Interviewer: The target is beta-hydroxyacyl-ACP dehydratase from Pseudomonadota: MTDRQTAPLTIASDHPAFAGHFPGSPIVPGVVLLDEALHVIGQRIGADLSACRIGSMKFLSPVRPGEPVRVCYDAADNGTIRFDILSGERKVASGSVRADDGA

The starting minibinder is: PSMEEKLREISKKYGIEVEMEPGIMEVEDPENDGKRVTRRGITIKVKDEEKKKDYIKFYLFFADLIAETLNNNYSIEIEFLEGFIRVKVYPKNQ

Backbone model:
């Protein structure tokens, strides 16, 4: 049914949000992953998802700075795009966004 | 300290007003997209107006919330609703 699209996520290794978060064992903040995922999906589908409603997000596994991650997303279904964020085969987060093309 | 105490400390650290309540909740199964399951955990509500008070503290609050949860073998689900954000925190092994 759905043909999943995949795109790499670029998280700057010096992102200001890394400072002060668990010194000695830093992780990428989940909100940074979300923002980058929506940006990348938006570029691929020709929409600005930053103004769209997020349905939900799940965070399943921490991501370290420099760890390669990618987003995999489905075609819109009833106006909703579901997506996963992966590192290799490990699902680190998932969520959904309402992609209103007429609003 | 309990998970609830840790999460309250994060709320105090950033000055974000929250409503926090332990109890039973329905969450999406982390292993099966779309499947809803019942879990015992902590529900946190944050009004959208907290974002307007201080956008940086608002985002850092959520960053710490997610990081604390994941580092303690809990799962976290965040729902973006009308006028507020609802956060569900529950142990992975239930």
């Amino acid at each position: 049914m759905t043909d999943r699209q995949t795109a790499p996520l670029t998280i700057a290794s010096d992102h200001p949000a890394f400072a002060g978060h668990f010194p000695g064992s830093p992780i990428v903040p989940g909100v940074v992953l979300l923002d980058e995922a929506l940006h990348v999906i938006g570029q691929r589908i020709g929409a600005d998802l930053s103004a769209c409603r997020i349905g939900s997000m799940k965070f399943l596994s921490p991501v370290r700075p420099g760890e390669p991650v990618r987003v995999c997303y489905d075609a819109a279904d009833n106006g909703t795009i579901r997506f996963d964020i992966l590192s290799g085969e490990r699902k680190v987060a998932s969520g959904s966004v309402r992609a209103d093309d007429g609003a | 300290p309990s998970m609830e105490e840790k999460l309250r400390e994060i709320s105090k650290k950033y000055g974000i007003e929250v409503e926090m309540e332990p109890g039973i909740m329905e969450v999406e199964d982390p292993e099966n997209d779309g499947k809803r399951v019942t879990r015992r955990g902590i529900t946190i509500k944050v009004k959208d107006e907290e974002k307007k008070k201080d956008y940086i503290k608002f985002y850092l609050f959520f960053a710490d919330l997610i990081a604390e949860t994941l580092n303690n073998n809990y799962s976290i689900e965040i729902e973006f609703l009308e006028g507020f954000i609802r956060v569900k925190v529950y142990p992975k092994n239930q």

Designer: Every structure and effect on binding here is a computed prediction, presumably a reasonable guess, and none is measured.

Interviewer: What does Leu60→His do in the binder's third helix?

Designer: Leu60 only grazes the target's His21. The replacement is predicted to be neutral. Histidine rests against the target's Ala17 and His21, hydrogen-bonding to His21 and the Ala17 backbone. Elsewhere, binder Phe80 and Glu82 gain contacts while Ile66, Ala67 and Glu77 lose some, so the changes may cancel. The start remains the running best.

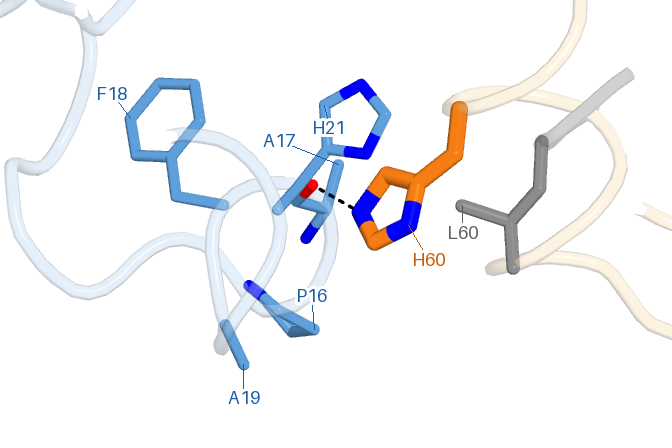
Leu60→His near target Ala17 and His21, with the old side chain gray, the new one orange and target residues blue. Here and below, any dashes link polar atoms that lie close in one sampled model; some don't hold up in repeat predictions, and the text doesn't count them.

Interviewer: And Ile78→Val, in the binder's third strand?

Designer: Ile78 makes a backbone hydrogen bond with target Met57 and touches target Phe59. Valine is predicted to make no real difference. It keeps both contacts, so the extra carbon seems dispensable.

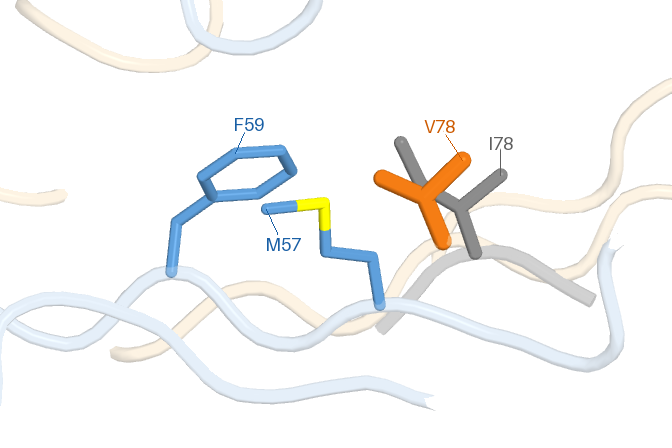
Ile78→Val beside target Met57 and Phe59.

Interviewer: What about Glu28→Gln, in the first strand?

Designer: Glu28 lies against the target's Lys58 and forms a salt bridge with it. This variant is predicted to be strongly deleterious, and it has no reliable placement on the target. Glutamine is similar in size but uncharged, which suggests the charge matters.

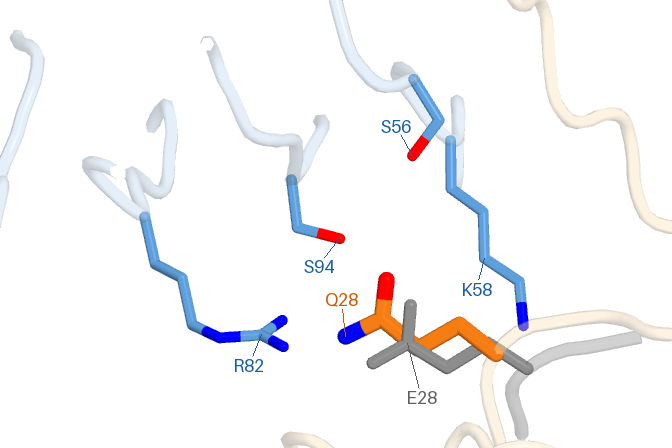
Glu28→Gln with target Ser56, Lys58 and Arg82.

Interviewer: And Glu28→Gly?

Designer: That removes the side chain paired with target Lys58. It is predicted to be deleterious, though less so than glutamine. The binding arrangement is again uncertain. Lost charge could contribute, but does not explain why glycine costs less.

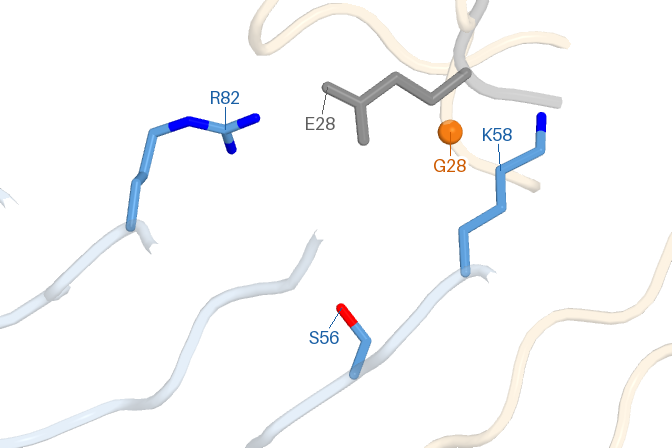
Glu28→Gly near target Ser56, Lys58 and Arg82.

Interviewer: How does Gly34→Trp fare?

Designer: Gly34, in a binder loop, just brushes target Arg82. The prediction is neutral. Tryptophan finds no lasting partner, so its bulk probably goes unused. Binder Ile56 and Phe80 gain contacts, while Ala67 and Leu70 give some up.

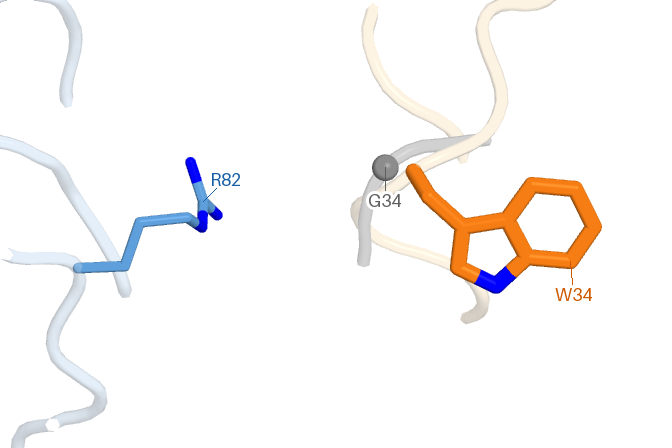
Gly34→Trp with target Arg82.

Interviewer: What happens with Ile76→Tyr?

Designer: Ile76, in the third strand, meets target Phe59 through both its side chain and a backbone hydrogen bond. Tyrosine is predicted to be highly deleterious. No dependable bound structure emerges; perhaps the large, polar-tipped ring cannot fit where the two strands pair.

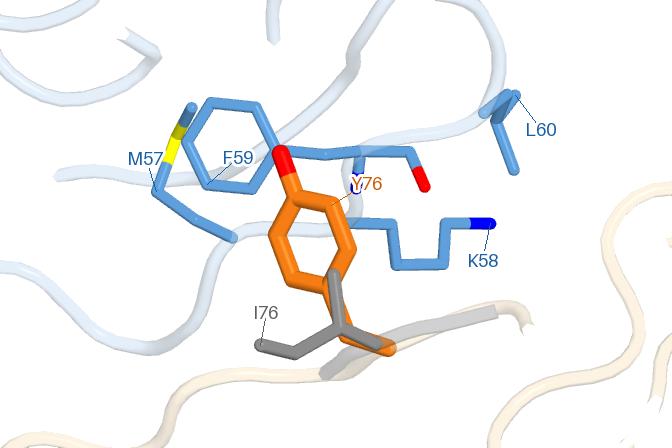
Ile76→Tyr laid onto the running best's pose, by target Met57, Lys58 and Phe59.

Interviewer: And Glu28→Trp?

Designer: A large aromatic ring replaces the acid facing target Lys58. The predicted effect is deleterious, with the binder's position left unresolved. Glutamine, glycine and tryptophan differ widely in size, so their shared lack of negative charge is a plausible cause.

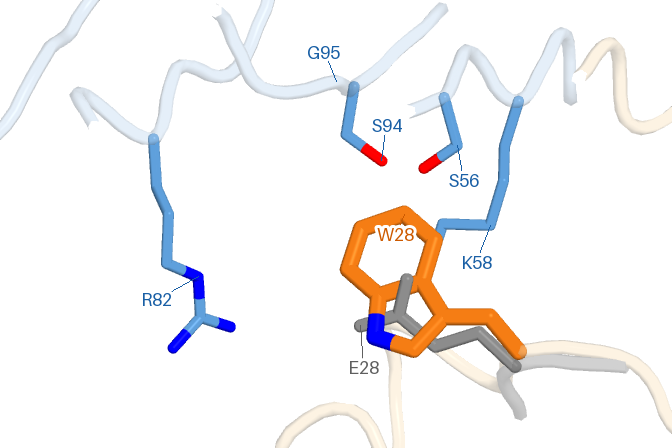
Glu28→Trp laid onto the running best's pose, near target Ser56, Lys58 and Arg82.

Interviewer: What does Pro30→Glu do?

Designer: This loop proline leans on target Leu60. The variant is predicted to be neutral. Glutamate still touches that leucine, which may be enough. However, binder Glu28 and Glu77 lose contact with target Lys58, so the Glu28 salt bridge alone cannot account for that position's sensitivity.

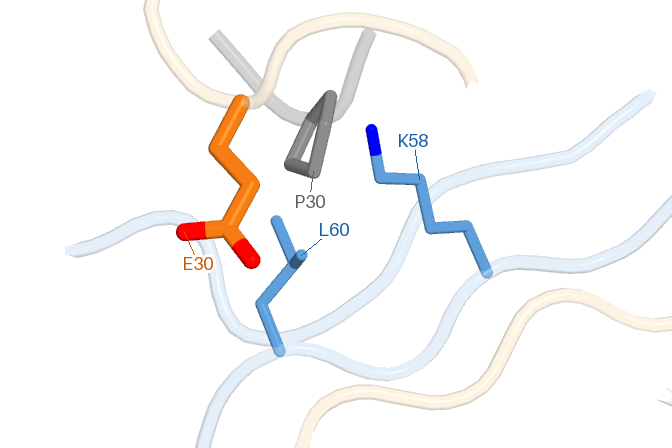
Pro30→Glu beside target Lys58 and Leu60.

Interviewer: How about Ile76→Val?

Designer: Ile76 is the strand residue paired with target Phe59. Shortening it is predicted to change little. Valine preserves the backbone bond and the side-chain contact, probably because it is compact and beta-branched like isoleucine, a shape that suits strands.

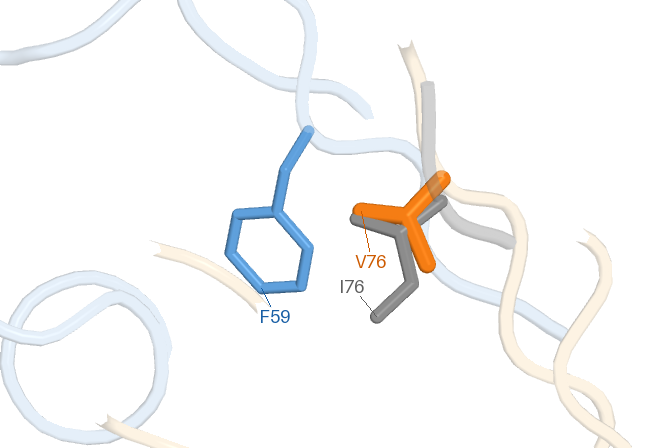
Ile76→Val with target Phe59.

Interviewer: And Lys92→Ile, near the binder's C-terminus?

Designer: Lys92 reaches from a loop to hydrogen-bond with the backbone of target Leu60. The replacement comes out neutral in the prediction. Isoleucine loses the bond and only skims that leucine, suggesting the bond contributes little.

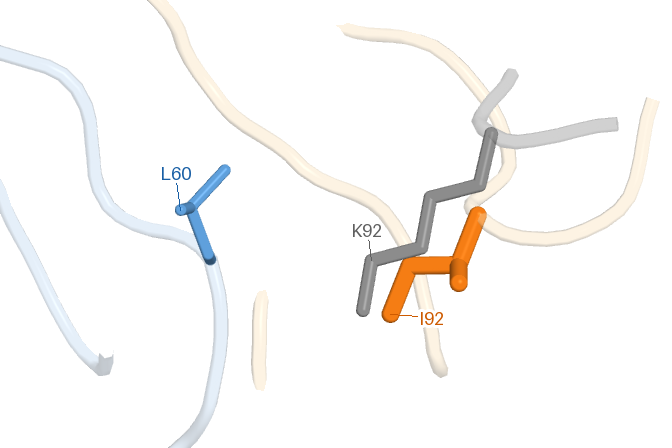
Lys92→Ile near target Leu60.

Interviewer: What about Ala63→Asn, in the third helix?

Designer: Ala63 has only marginal contact with target Pro29. Asparagine is predicted to be neutral. It fits against target Pro29 and Val31 and hydrogen-bonds to the backbone of Gly30 and Val31. Those bonds may merely repay the cost of stripping water from its amide.

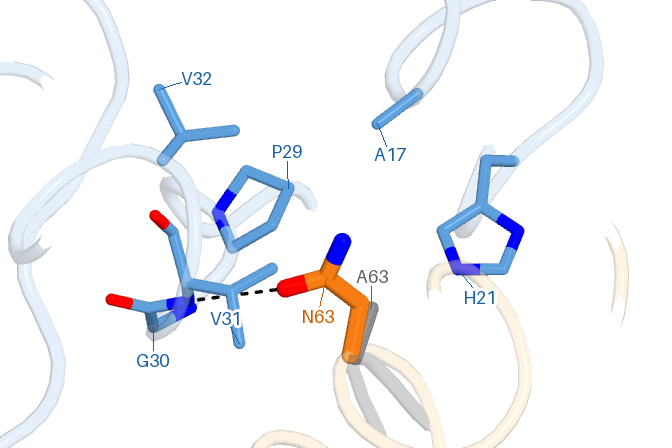
Ala63→Asn with target Pro29, Gly30 and Val31.

Interviewer: How does Leu70→His turn out?

Designer: Leu70, further along that helix, nestles against target Phe59, Leu60, Ser61 and Pro62. Histidine is predicted to be deleterious. The complex is too uncertain to read contacts from, but a rigid, polar ring may fit this spot poorly.

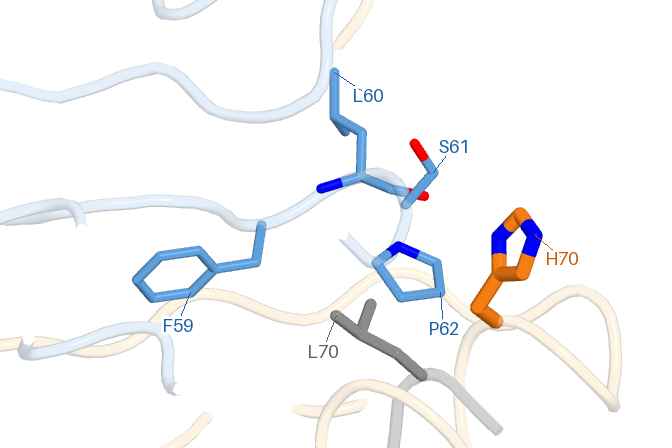
Leu70→His alongside target Phe59, Leu60, Ser61 and Pro62.

Interviewer: And Asp33→Trp?

Designer: From a binder loop, Asp33 forms salt bridges with target Lys58 and Lys91, although the target's like-charged Asp84 is close. A deleterious effect is predicted, with no trustworthy docking. Losing the attraction to the lysines, or adding bulk, may outweigh any relief from repulsion. The running best is still the start.

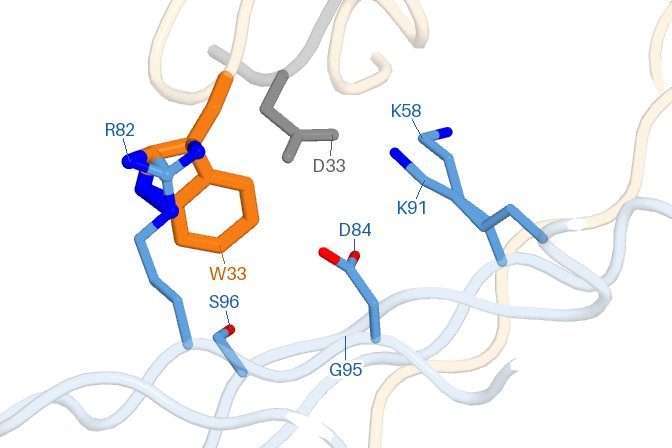
Asp33→Trp among target Lys58, Asp84 and Lys91.

Interviewer: What does Asn71→Leu do?

Designer: Asn71, in the third helix, has no consistent contact with the target. Leucine is predicted to be beneficial, and this variant becomes the running best. The new side chain reaches Ile27 in a target loop, probably burying hydrophobic surface that asparagine leaves unused.

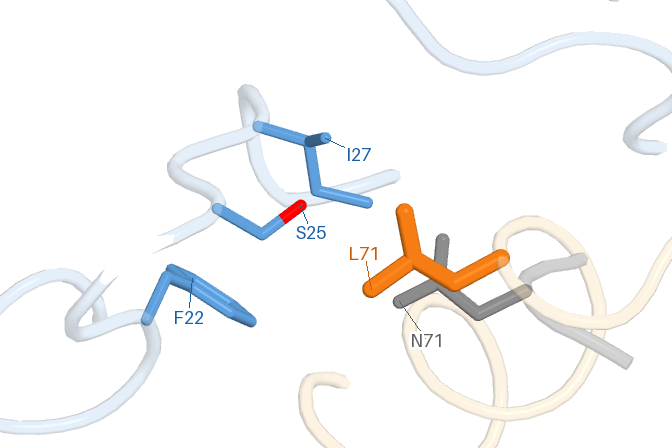
Asn71→Leu near target Phe22, Ser25 and Ile27.

Interviewer: With Leu71 in place, what about Ser75→Ile?

Designer: Ser75, in the third strand, scarcely reaches target Phe59 and Leu60. The replacement is predicted to be beneficial and is carried forward. Isoleucine lies against target Lys58 and Leu60, while binder Glu28 and Pro30 lose their respective packing against them. A branched hydrophobic residue may cover the lysine's carbon chain and the leucine better, while also favoring the strand shape.

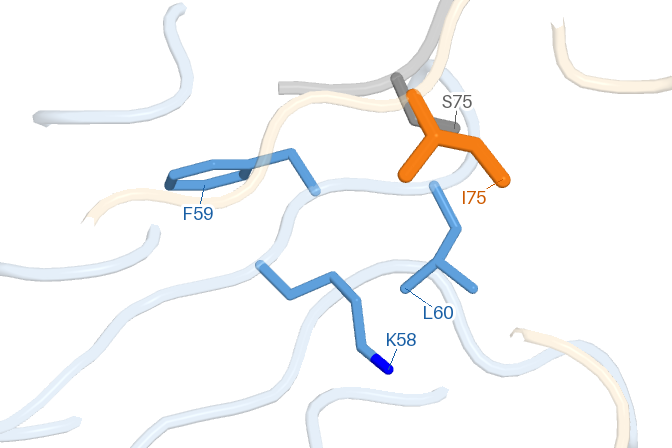
Ser75→Ile beside target Lys58, Phe59 and Leu60.

Interviewer: And Ala67→Asp on that background?

Designer: Ala67, in the third helix, touches target Ile27. Aspartate is predicted to be beneficial, so it joins Leu71 and Ile75 in the running best. It contacts target Phe22, Ile27 and Pro29, and hydrogen-bonds to His21 and the Gly30 backbone. Well-placed donors probably let the acid settle among these nonpolar neighbors. Binder Ala63 also gains contact with target Val31, while binder Ile66 leaves target Gly30.

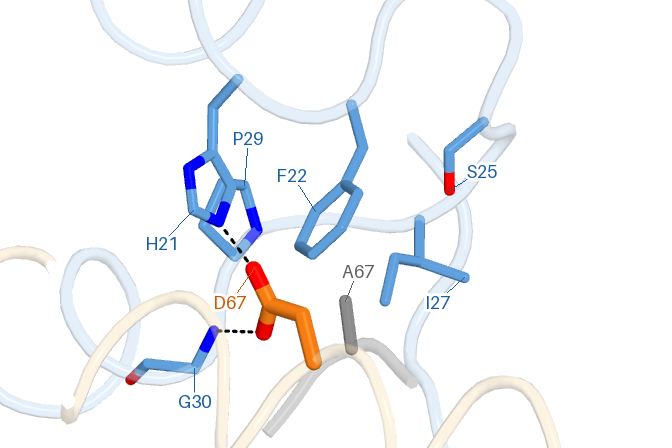
Ala67→Asp with target His21, Phe22, Ile27, Pro29 and Gly30.

Interviewer: What happens with Ile76→Phe?

Designer: Ile76 still meets target Phe59 through backbone and side chain. Against the running best, phenylalanine is predicted to be deleterious and is not kept. Both contacts survive, but target Lys58 loses binder Ile75 while gaining contacts with binder Glu28 and Asp33. Together with tyrosine and valine, this suggests an aromatic ring is too bulky here.

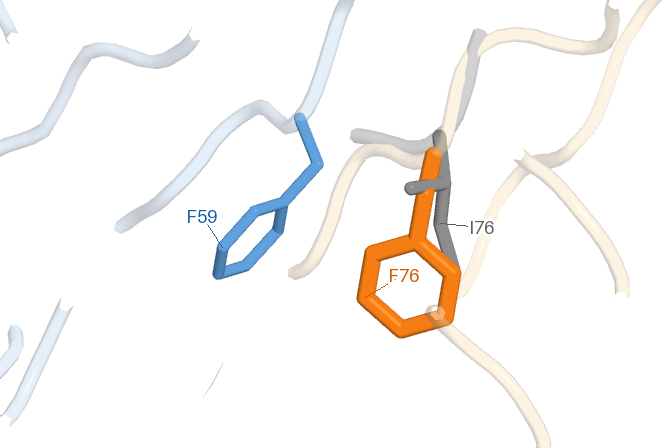
Ile76→Phe next to target Phe59.

Interviewer: How about Leu70→Gln?

Designer: Leu70 covers the target stretch from Phe59 to Pro62. The prediction is neutral, so leucine stays. Glutamine touches target Phe59 and Pro62 and hydrogen-bonds to the backbone of Phe59 and Ser61. Being more flexible than histidine, it may be able to trade packing for polar bonds.

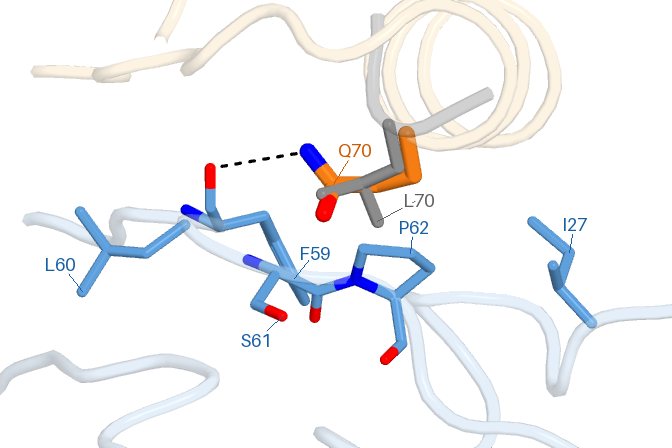
Leu70→Gln by target Phe59, Leu60, Ser61 and Pro62.

Interviewer: And Ile75→Leu?

Designer: Ile75 spans target Lys58 and Leu60. Its isomer is predicted to be deleterious. Leucine keeps only the Leu60 contact, and binder Lys92 loses its bond to that residue's backbone. Since that bond seems dispensable in Lys92→Ile, the likelier cause is losing beta-branching and the contact with Lys58.

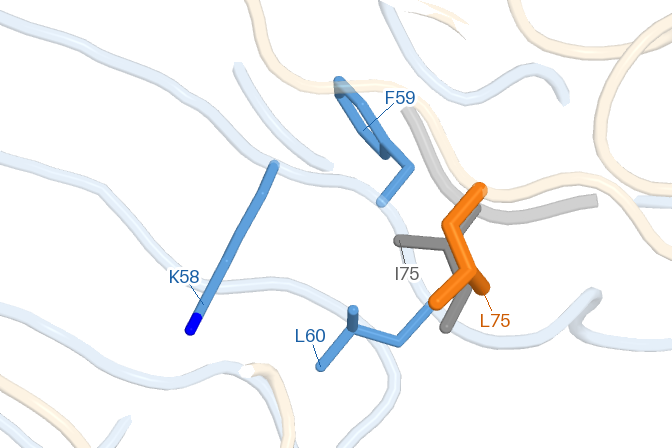
Ile75→Leu with target Lys58, Phe59 and Leu60.

Interviewer: Which design is best overall?

Designer: It is Ala67→Asp/Asn71→Leu/Ser75→Ile, a combination predicted to be strongly beneficial relative to the start, with a confidently modelled interface. Its sequence is: PSMEEKLREISKKYGIEVEMEPGIMEVEDPENDGKRVTRRGITIKVKDEEKKKDYIKFYLFFADLIDETLLNNYIIEIEFLEGFIRVKVYPKNQ

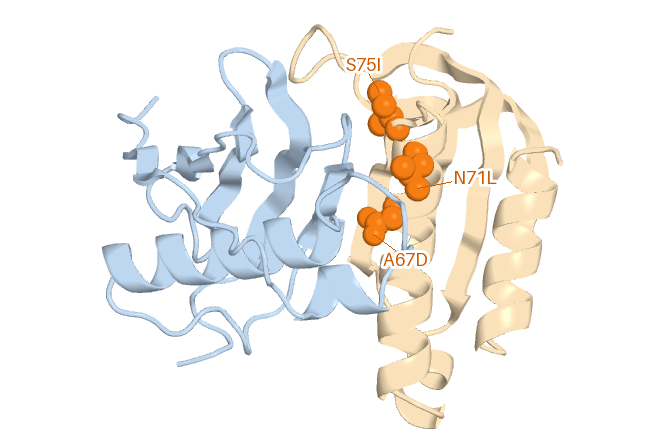
The final complex, with the target pale blue, the binder pale orange and the side chains of Ala67→Asp/Asn71→Leu/Ser75→Ile as orange spheres.

Interviewer: What does this target want from a binder?

Designer: The predictions favor a strand paired with the target's strand, and a helix covering the neighboring loops. Binder Ile76, Ile78 and Phe80 make backbone bonds with target Phe59, Met57 and Gly55, respectively. Beta-branched hydrophobic side chains suit this strand: isoleucine at 75, and isoleucine or valine at 76 and 78.

On the binder's helix, they favor aspartate at 67 to bond with target His21 and Gly30, leucine at 71 against target Ile27, and leucine or glutamine at 70 beside target Phe59 and Pro62. Binder Tyr59 and Ala63 cover target Val31, and binder Ile66 adds to the packing around target Phe59. Acids are preferred at binder positions 28 and 33, facing target Lys58 and Lys91.

In the binder, the predictions argue against removing those acids, and against aromatic rings at 76, histidine at 70 and leucine at 75. Extra hydrogen bonds alone, as at binder positions 60 and 63, do not ensure better predicted binding.